Redesigning an antibody Fv against Cmr5

The target is the CRISPR type III-B/RAMP module-associated protein Cmr5: MSKLAELFENEAIKDFGKALRRALRIGEDYSSLVELEYVESKEQFVEAIKRFLRRYETLAKKGYKGKPLTRPKETSLVELMRLVDEYGVKLVRSALISYTLVKGGEENE

The starting Fv, numbered sequentially along each chain, is: VH: EVQLVESGGGLIQPGGSLRLSCSASEFTISDYFMTWVRQAPGKGLEWVSIILNEKYMNYADSVKGRFSISRDDSRNTLYLQMNSLRAEDTAVYYCARERESPSSAFWSQAFDIWGQGTMVTVSS VL: QSALTQPPSASGSPGQSVTISCTGTRSNDWEDKYVSWYQQHPGKAPKLIISEDNIRPSGVPARFSGSKSGNRASLTVSGLQTEDEADYYCSSYDAFTMKFVFGTGTKVTVL

Backbone model:
């Protein structure tokens, strides 16, 4: 199984990928994907995730159809940072972007 | 009542080892993030270690490599294994439980249930 | 590992207000962190009095309030009472590194 395929099955990638997808489709947050595409260092990755979470907090409180949006778990953030250390920023960002853009996952919201 | 009780403190020589226990009542420790915090005599609070679950733990730089946090779910007990003890490890050691955060908060870590503390003295 | 900076002491007379500052080492690190405040009486365990910058847990008197702006968090004790004489610590948590840090502590004296 390829490293990207392994990442695609990881629960932290799924958790953040779903949040990015909700932000894109409900909040039209294209900026988070653009920022992720250009990250090349762990520091840039951390800053991109911080900016995403800041935007997501506002969106999640506003909610959708009268309910707050689900937030990524803290254990998912911890795992995400471990994945960056193990696989490198470029593979992790690719897995996140790819998961966000996968059409079939829309229904899991 | 929801309660934490530390035990296992005492007098130990430098280089020695000691295991602290933190027993929980009226809640299940595996449902919460747990921490150890210490306070040297006359000094401020110093974070020591956190456990989120059996996979994710971290330590203050001053104890990393010497201390190990763990829990035993069957005993509902948190542990701190302290090895290679030094005089500067002399402190009251508290365990504490994560406060459940309101849904509007994003990754706030505050601790609202604390034990009474157990004293560790490292002296020749 | 840097601590959060607090004044070593603060004082006021009964009925007055006291404000304690808590400053991070880098201003750009505060926007994504929540600050908590703990009260500690001599010989006792700390007690959480403010979480999430400005939320009072159940049972904490309304005279305790918290705020955060820029690189500075503040705890205000209004209507100061003799039982408010204690040590106060701020704290924050960095979820990206799983590191928790306390402030240097402030001794509040009621005159």
């Amino acid at each position: 199984m390829s490293k990207l395929a392994e990442l695609f099955e990881n629960e932290a990638i799924k958790d953040f990928g779903k949040a990015l997808r909700r932000a894109l489709r409900i909040g039209e947050d294209y900026s988070s994907l653009v920022e992720l595409e250009y990250v090349e260092s762990k520091e840039q990755f951390v800053e991109a995730i911080k900016r995403f979470l800041r935007r997501y907090e506002t969106l999640a409180k506003k909610g959708y159809k009268g309910k707050p949006l689900t937030r990524p778990k803290e254990t998912s953030l911890v795992e995400l940072m471990r994945l960056v250390d193990e696989y490198g920023v470029k593979l992790v960002r690719s897995a996140l972007i790819s998961y966000t853009l996968v059409k079939g996952g829309e229904e899991n919201e | 009542e929801v309660q934490l009780v530390e035990s296992g403190g005492g007098l130990i020589q430098p280089g020695g080892s000691l295991r602290l226990s933190c027993s929980a009542s009226e809640f299940t420790i595996s449902d919460y993030f747990m921490t150890w915090v210490r306070q040297a005599p006359g000094k401020g609070l110093e974070w020591v270690s956190i456990i989120l679950n059996e996979k994710y733990m971290n330590y203050a730089d001053s104890v990393k490599g010497r201390f190990s946090i763990s829990r035993d779910d069957s005993r509902n007990t948190l542990y701190l294994q302290m090895n290679s003890l030094r005089a500067e490890d002399t402190a009251v050691y508290y365990c504490a439980r994560e406060r459940e955060s309101p849904s509007s908060a994003f990754w706030s870590q505050a601790f609202d249930i604390w034990g009474q503390g157990t004293m560790v003295t490292v002296s020749s | 590992q840097s601590a959060l900076t607090q004044p070593p002491s603060a004082s006021g007379s009964p009925g007055q207000s006291v404000t304690i500052s808590c400053t991070g080492t880098r201003s750009n690190d505060w926007e994504d962190k929540y600050v908590s405040w703990y009260q500690q009486h001599p010989g006792k365990a700390p007690k959480l009095i403010i979480s999430e910058d400005n939320i009072r847990p159940s049972g904490v008197p309304a005279r305790f309030s918290g705020s955060k702006s820029g690189n500075r968090a503040s705890l205000t004790v209004s209507g100061l009472q003799t039982e408010d004489e204690a040590d106060y610590y701020c704290s924050s948590y960095d979820a990206f590194t799983m590191k928790f840090v306390f402030g240097t502590g402030t001794k509040v004296t009621v005159l």

Every structure and effect described here comes from computational prediction, not measurement.

Step 1. What happens with VH Phe106→Gln + VL Phe96→Met? VH Phe106 rests on target Leu53 and Pro72, while VL Phe96 sits among the target's helical residues Val46, Ile49, Lys50, Leu77 and Met81.

Prediction: The variant is far less likely to bind, by the model, so the starting Fv remains the working design. It cannot be placed reliably on the target. Losing aromatic packing probably hurts, though the two replacements cannot be separated.

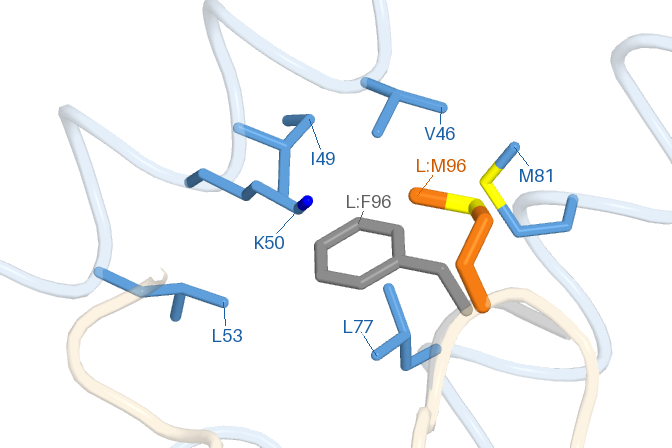
VL Phe96→Met, overlaid on the earlier pose near target Val46, Leu77 and Met81, with the old side chain gray, the new one orange and target residues blue. Each close-up shows one of several predicted models, with close polar atoms joined by dashes; some don't hold up in repeat predictions, and the text doesn't count them.

Step 2. VH Trp107, in CDR-H3, lies against target Leu53 and Glu74. How does Trp107→Tyr fare?

Prediction: It is predicted to bind more tightly and becomes the working design. The tyrosine hydrogen bonds to the backbone of target Pro72 and packs along Pro72, Lys73, Glu74 and Leu77. VH Leu52 gains contact with target Glu74, while VH Ser103 loses a backbone hydrogen bond to target Arg71. A smaller ring with a hydroxyl seems to suit this junction of loop and helix, where backbone is available for bonding.

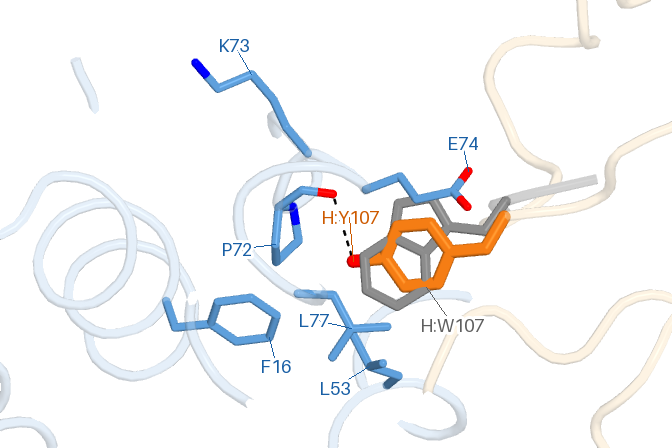
VH Trp107→Tyr beside target Pro72, Lys73, Glu74 and Leu77.

Step 3. What does VH Leu52→Ile do, where the CDR-H2 leucine touches target Glu74 and Thr75?

Prediction: Predicted binding is reduced, and leucine stays. Isoleucine only grazes target Glu74, Thr75 and Val78. VH Tyr56 also loses its packing on target Thr75, and VL Asp29 its salt bridge to target Lys50. Branching closer to the backbone may spoil the fit.

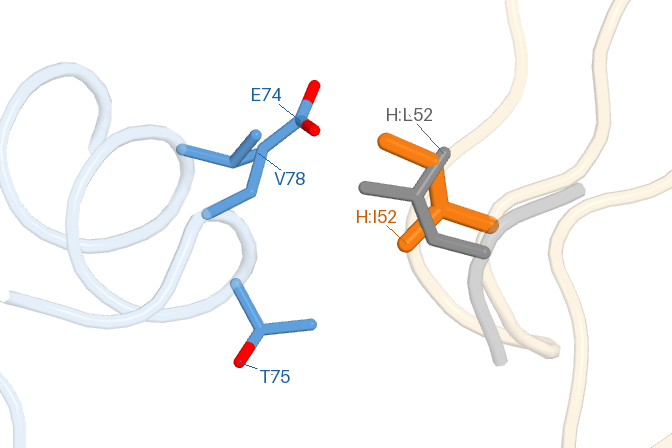
VH Leu52→Ile near target Glu74, Thr75 and Val78.

Step 4. VH Gln109 hydrogen bonds to target Glu74, and VL Met98 leans on target Val78. What comes of VH Gln109→His + VL Met98→Val?

Prediction: The pair comes out far ahead in the prediction, and both are carried forward. Histidine keeps the hydrogen bond and adds packing against Glu74, while valine still meets Val78. The contacts of VH Leu52 with target Glu74 and VL Asp29 with target Lys50 drop away. Less flexible side chains may hold the same partners at lower cost, but neither replacement can be credited alone.

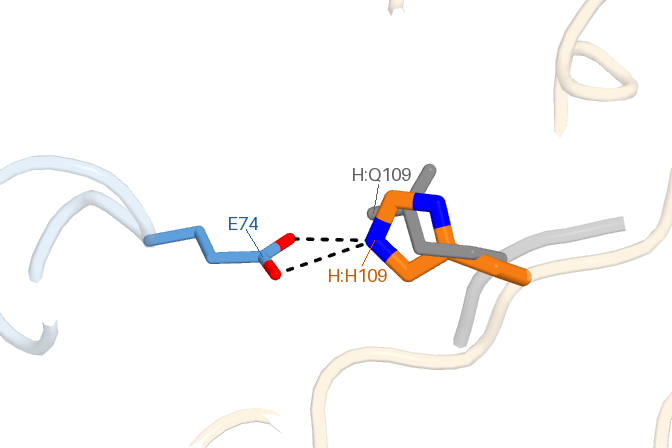
VH Gln109→His beside target Glu74.

Step 5. What about VH Phe33→Leu + VL Tyr93→Met? Both rings press against target Glu74, and the tyrosine also hydrogen bonds to it.

Prediction: Predicted binding is greatly reduced, and the pair is dropped. No dependable complex emerges. Methionine lacks the tyrosine's hydroxyl, and the two replacements together plausibly dismantle the pocket around Glu74.

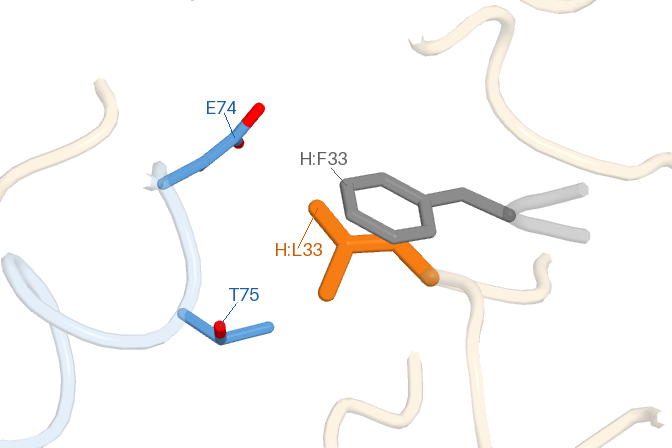
VH Phe33→Leu near target Glu74 and Thr75.

Step 6. With VH Phe33 against target Glu74 and VL Phe96 in the patch around target Ile49, how does VH Phe33→Tyr + VL Phe96→Met compare?

Prediction: This variant is predicted to bind much more weakly and is set aside. Tyrosine still packs against Glu74. Methionine keeps target Val46, Lys50 and Leu77 but misses Ile49 and Met81. An underfilled hydrophobic patch is the likelier cause, although the tyrosine could contribute.

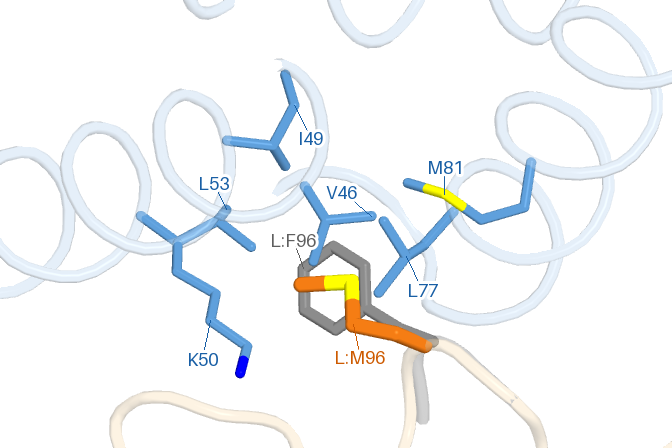
VL Phe96→Met among target Val46, Ile49, Lys50, Leu77 and Met81.

Step 7. VL Asp53, in CDR-L2, has no consistent contact with the target. Does Asp53→Asn matter?

Prediction: Predicted binding is essentially unchanged, so aspartate stays. Asparagine finds no lasting partner either, and a salt bridge appearing between VL Asp29 and target Lys50 brings no evident benefit.

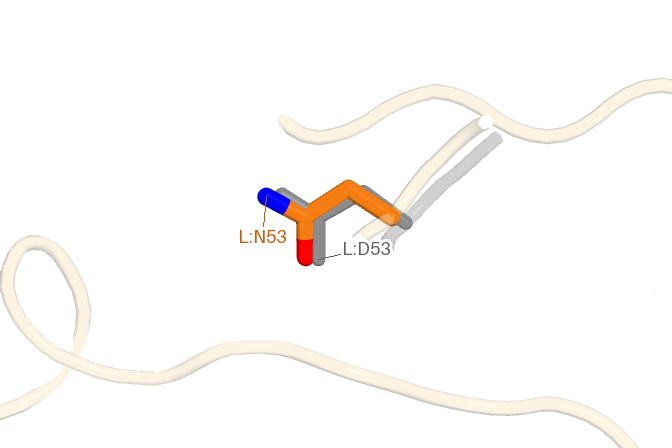
VL Asp53→Asn, with no target residue close enough to draw.

Step 8. What follows from VH Tyr56→Phe + VL Ala95→Phe? The tyrosine covers target Thr75, Val78 and Glu79 and hydrogen bonds to Glu79, while the alanine just brushes target Glu74, Leu77 and Val78.

Prediction: The pair falls far behind in the prediction and is not kept. Its placement is too uncertain to read contacts from. One hydroxyl is gone, and a rigid ring in place of alanine may crowd the interface, but the cause is unresolved.

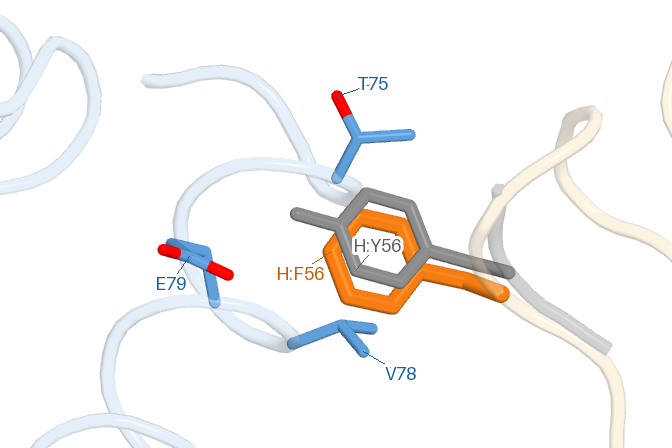
VH Tyr56→Phe beside target Thr75, Val78 and Glu79.

Step 9. VH Ser104 makes a backbone hydrogen bond to target Arg71, and VH Tyr107 lies along target Arg71 to Glu74 and Leu77. What does VH Ser104→Met + VH Tyr107→Gly do?

Prediction: The variant is less likely to bind, by the model, and the working design stands. Methionine keeps the backbone bond and packs against Arg71, and VH Phe106 reaches target Glu74. Glycine, however, scarcely meets Glu74. Losing the ring and its bond to Pro72 probably outweighs the gains.

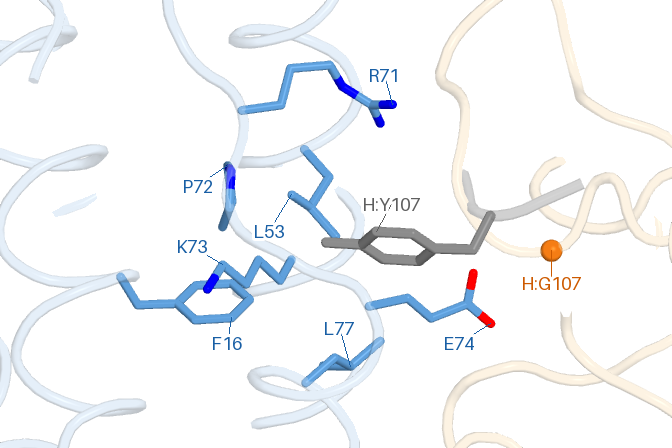
VH Tyr107→Gly near target Arg71, Pro72, Lys73, Glu74 and Leu77.

Step 10. Neither VH Glu98 nor VL Trp30 touches the target consistently. What is the effect of VH Glu98→Ala + VL Trp30→Leu?

Prediction: Predicted binding is improved, and both replacements join the working design. Neither new residue engages the target steadily, so contacts do not explain the gain. An indirect effect on loop shape or charge is possible.

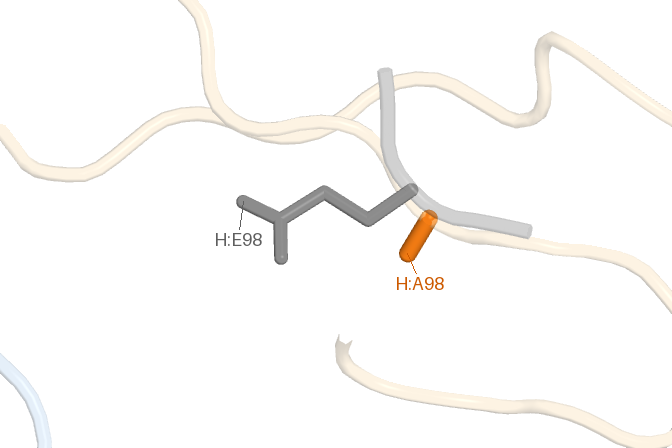
VH Glu98→Ala, with no target residue near enough to show.

Step 11. How does VH Ala105→Asp fare, where the alanine makes a backbone hydrogen bond to target Glu57?

Prediction: It comes out about level in the prediction, and alanine is retained. Aspartate rests against Glu57 without that bond, suggesting that the bond is dispensable or the packing compensates.

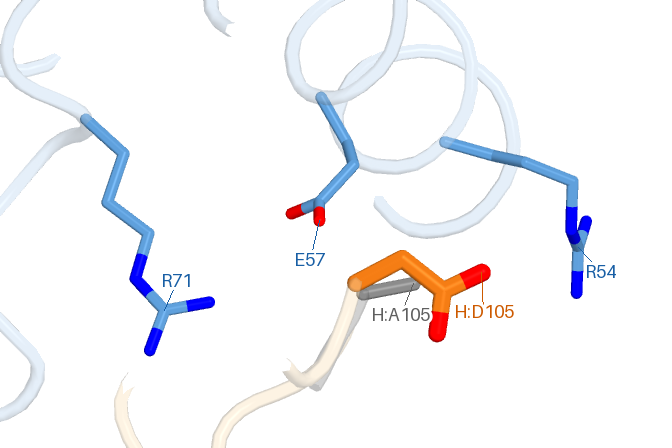
VH Ala105→Asp near target Arg54, Glu57 and Arg71.

Step 12. VL Ala95 lightly skims target Glu74, Leu77 and Val78. What happens with Ala95→Met?

Prediction: The variant is about as likely to bind, by the model, and is not adopted. Methionine reaches target Leu53 and Leu77. A flexible chain apparently fits here, though the cost of ordering it may cancel the added packing.

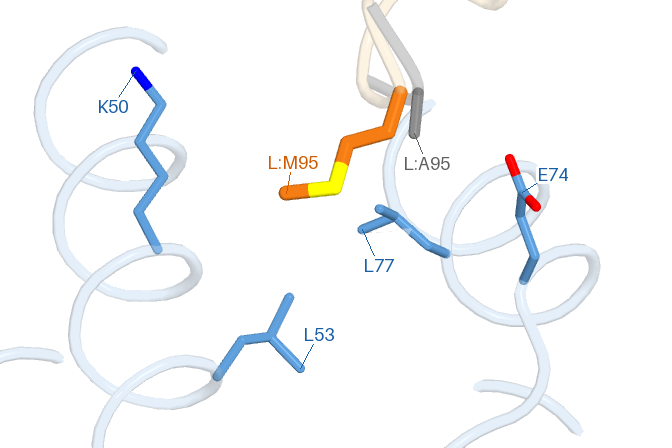
VL Ala95→Met beside target Leu53, Glu74 and Leu77.

Step 13. What about VH Tyr56→Thr + VH Ala105→Pro? The tyrosine spans target Thr75, Val78 and Glu79, and the alanine has its backbone bond to target Glu57.

Prediction: Predicted binding hardly moves, so the working design stays. Threonine contacts only Val78, and proline packs against Glu57. The hydrogen bonds to Glu79 and Glu57 both disappear, which suggests that neither is essential.

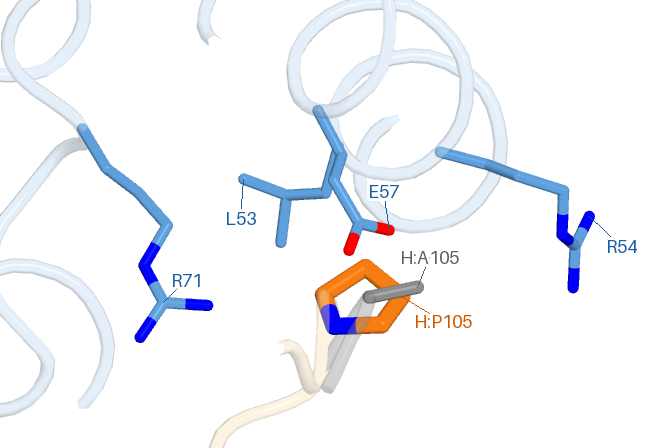
VH Ala105→Pro near target Leu53, Arg54, Glu57 and Arg71.

Step 14. VL Val98 sits against target Val78. What does VL Val98→Pro change?

Prediction: The two designs are roughly tied in the prediction, and valine remains. Proline makes the same contact, so either compact nonpolar residue seems to serve.

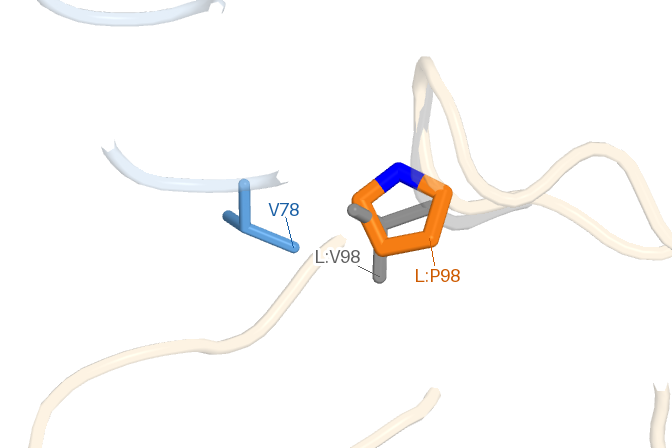
VL Val98→Pro beside target Val78.

Step 15. VH Tyr107 lines the target loop and bonds to its Pro72, while VL Tyr93 packs against and bonds to target Glu74. How does VH Tyr107→Gln + VL Tyr93→Lys compare?

Prediction: It is predicted to bind far more weakly and is discarded. Glutamine bonds to the backbone of target Pro72 and Glu74 but packs only against Lys73 and Glu74. Lysine forms a salt bridge with Glu74. Among other shifts, VH Glu100 loses its salt bridge to target Arg71, and VL Asp32 its packing on target Lys50. The new polar links apparently cannot make up for the lost rings.

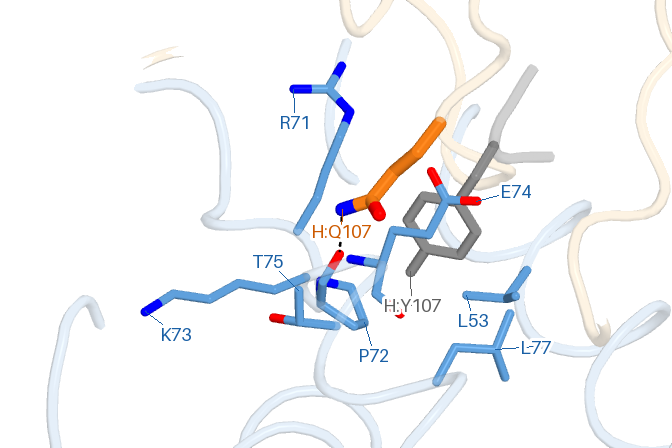
VH Tyr107→Gln near target Arg71, Pro72, Lys73 and Glu74.

Step 16. What comes of VH Tyr107→Phe + VL Phe96→Gln? VH Tyr107 bonds to target Pro72, and VL Phe96 fills the patch that includes target Val46, Ile49 and Met81.

Prediction: Predicted binding is sharply reduced, and neither replacement is kept. The new phenylalanine touches target Leu53, Lys73, Glu74 and Leu77 but lacks the Pro72 bond, while glutamine retains only Val46. VH Phe106 also slips off target Leu53, and VL Asp32 off target Lys50. A polar amide probably suits the greasy patch poorly, and the missing hydroxyl may add to the loss.

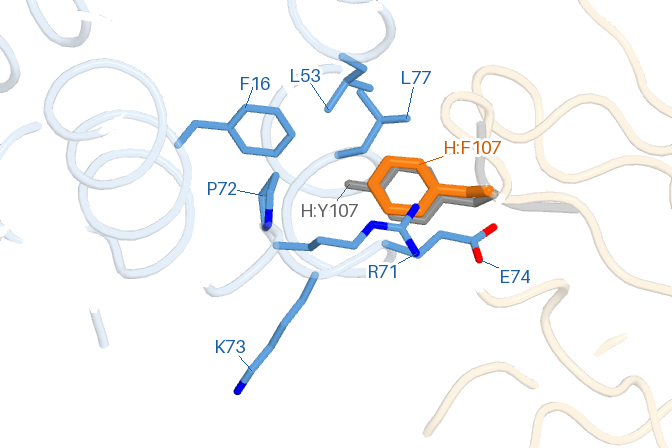
VH Tyr107→Phe among target Leu53, Pro72, Lys73, Glu74 and Leu77.

Step 17. VH Ser104 has a backbone hydrogen bond to target Arg71. What is the effect of Ser104→Lys?

Prediction: Predicted binding is about the same, and serine stays. Lysine keeps the bond, which appears not to depend on the side chain.

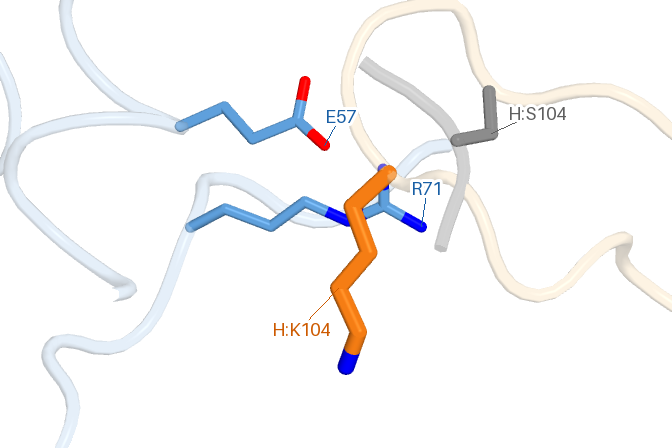
VH Ser104→Lys near target Glu57 and Arg71.

The best design overall is the working design from step 10, which is predicted to bind far more tightly than the start and has a confidently modelled interface. It carries VH Glu98→Ala + VH Trp107→Tyr + VH Gln109→His + VL Trp30→Leu + VL Met98→Val.

Its sequence is: VH: EVQLVESGGGLIQPGGSLRLSCSASEFTISDYFMTWVRQAPGKGLEWVSIILNEKYMNYADSVKGRFSISRDDSRNTLYLQMNSLRAEDTAVYYCARARESPSSAFYSHAFDIWGQGTMVTVSS VL: QSALTQPPSASGSPGQSVTISCTGTRSNDLEDKYVSWYQQHPGKAPKLIISEDNIRPSGVPARFSGSKSGNRASLTVSGLQTEDEADYYCSSYDAFTVKFVFGTGTKVTVL

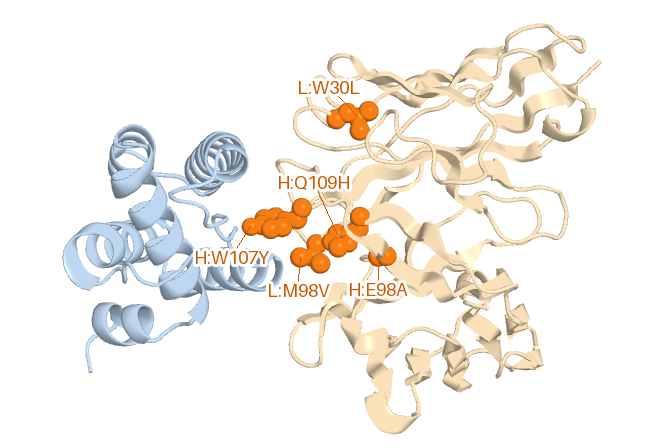
The whole final complex, with the target pale blue, the binder pale orange and the side chains that differ from the start as orange spheres.

Against Cmr5, the predictions favor rings at three neighboring sites. Phenylalanine at VL 96 fills the largely hydrophobic patch of target Val46, Ile49, Lys50, Leu77 and Met81. Tyrosine at VH 107, the only improvement shown by a lone replacement, lies along the target's Arg71 to Lys73 loop and bonds to its backbone. VH Phe33, VH His109 and VL Tyr93 surround target Glu74 with packing and hydrogen bonds. In support, the predictions favor leucine over isoleucine at VH 52, a compact nonpolar residue at VL 98, and keeping VH Phe106 against target Leu53.

They disfavor trading these rings for flexible, polar or tiny side chains, and possibly placing a bulky ring at VL 95, although that evidence comes from paired replacements. VH 56, 104 and 105 appear more forgiving. An added contact or salt bridge does not by itself improve predicted binding, while replacements without steady target contact can, so those are worth exploring with the central rings left in place.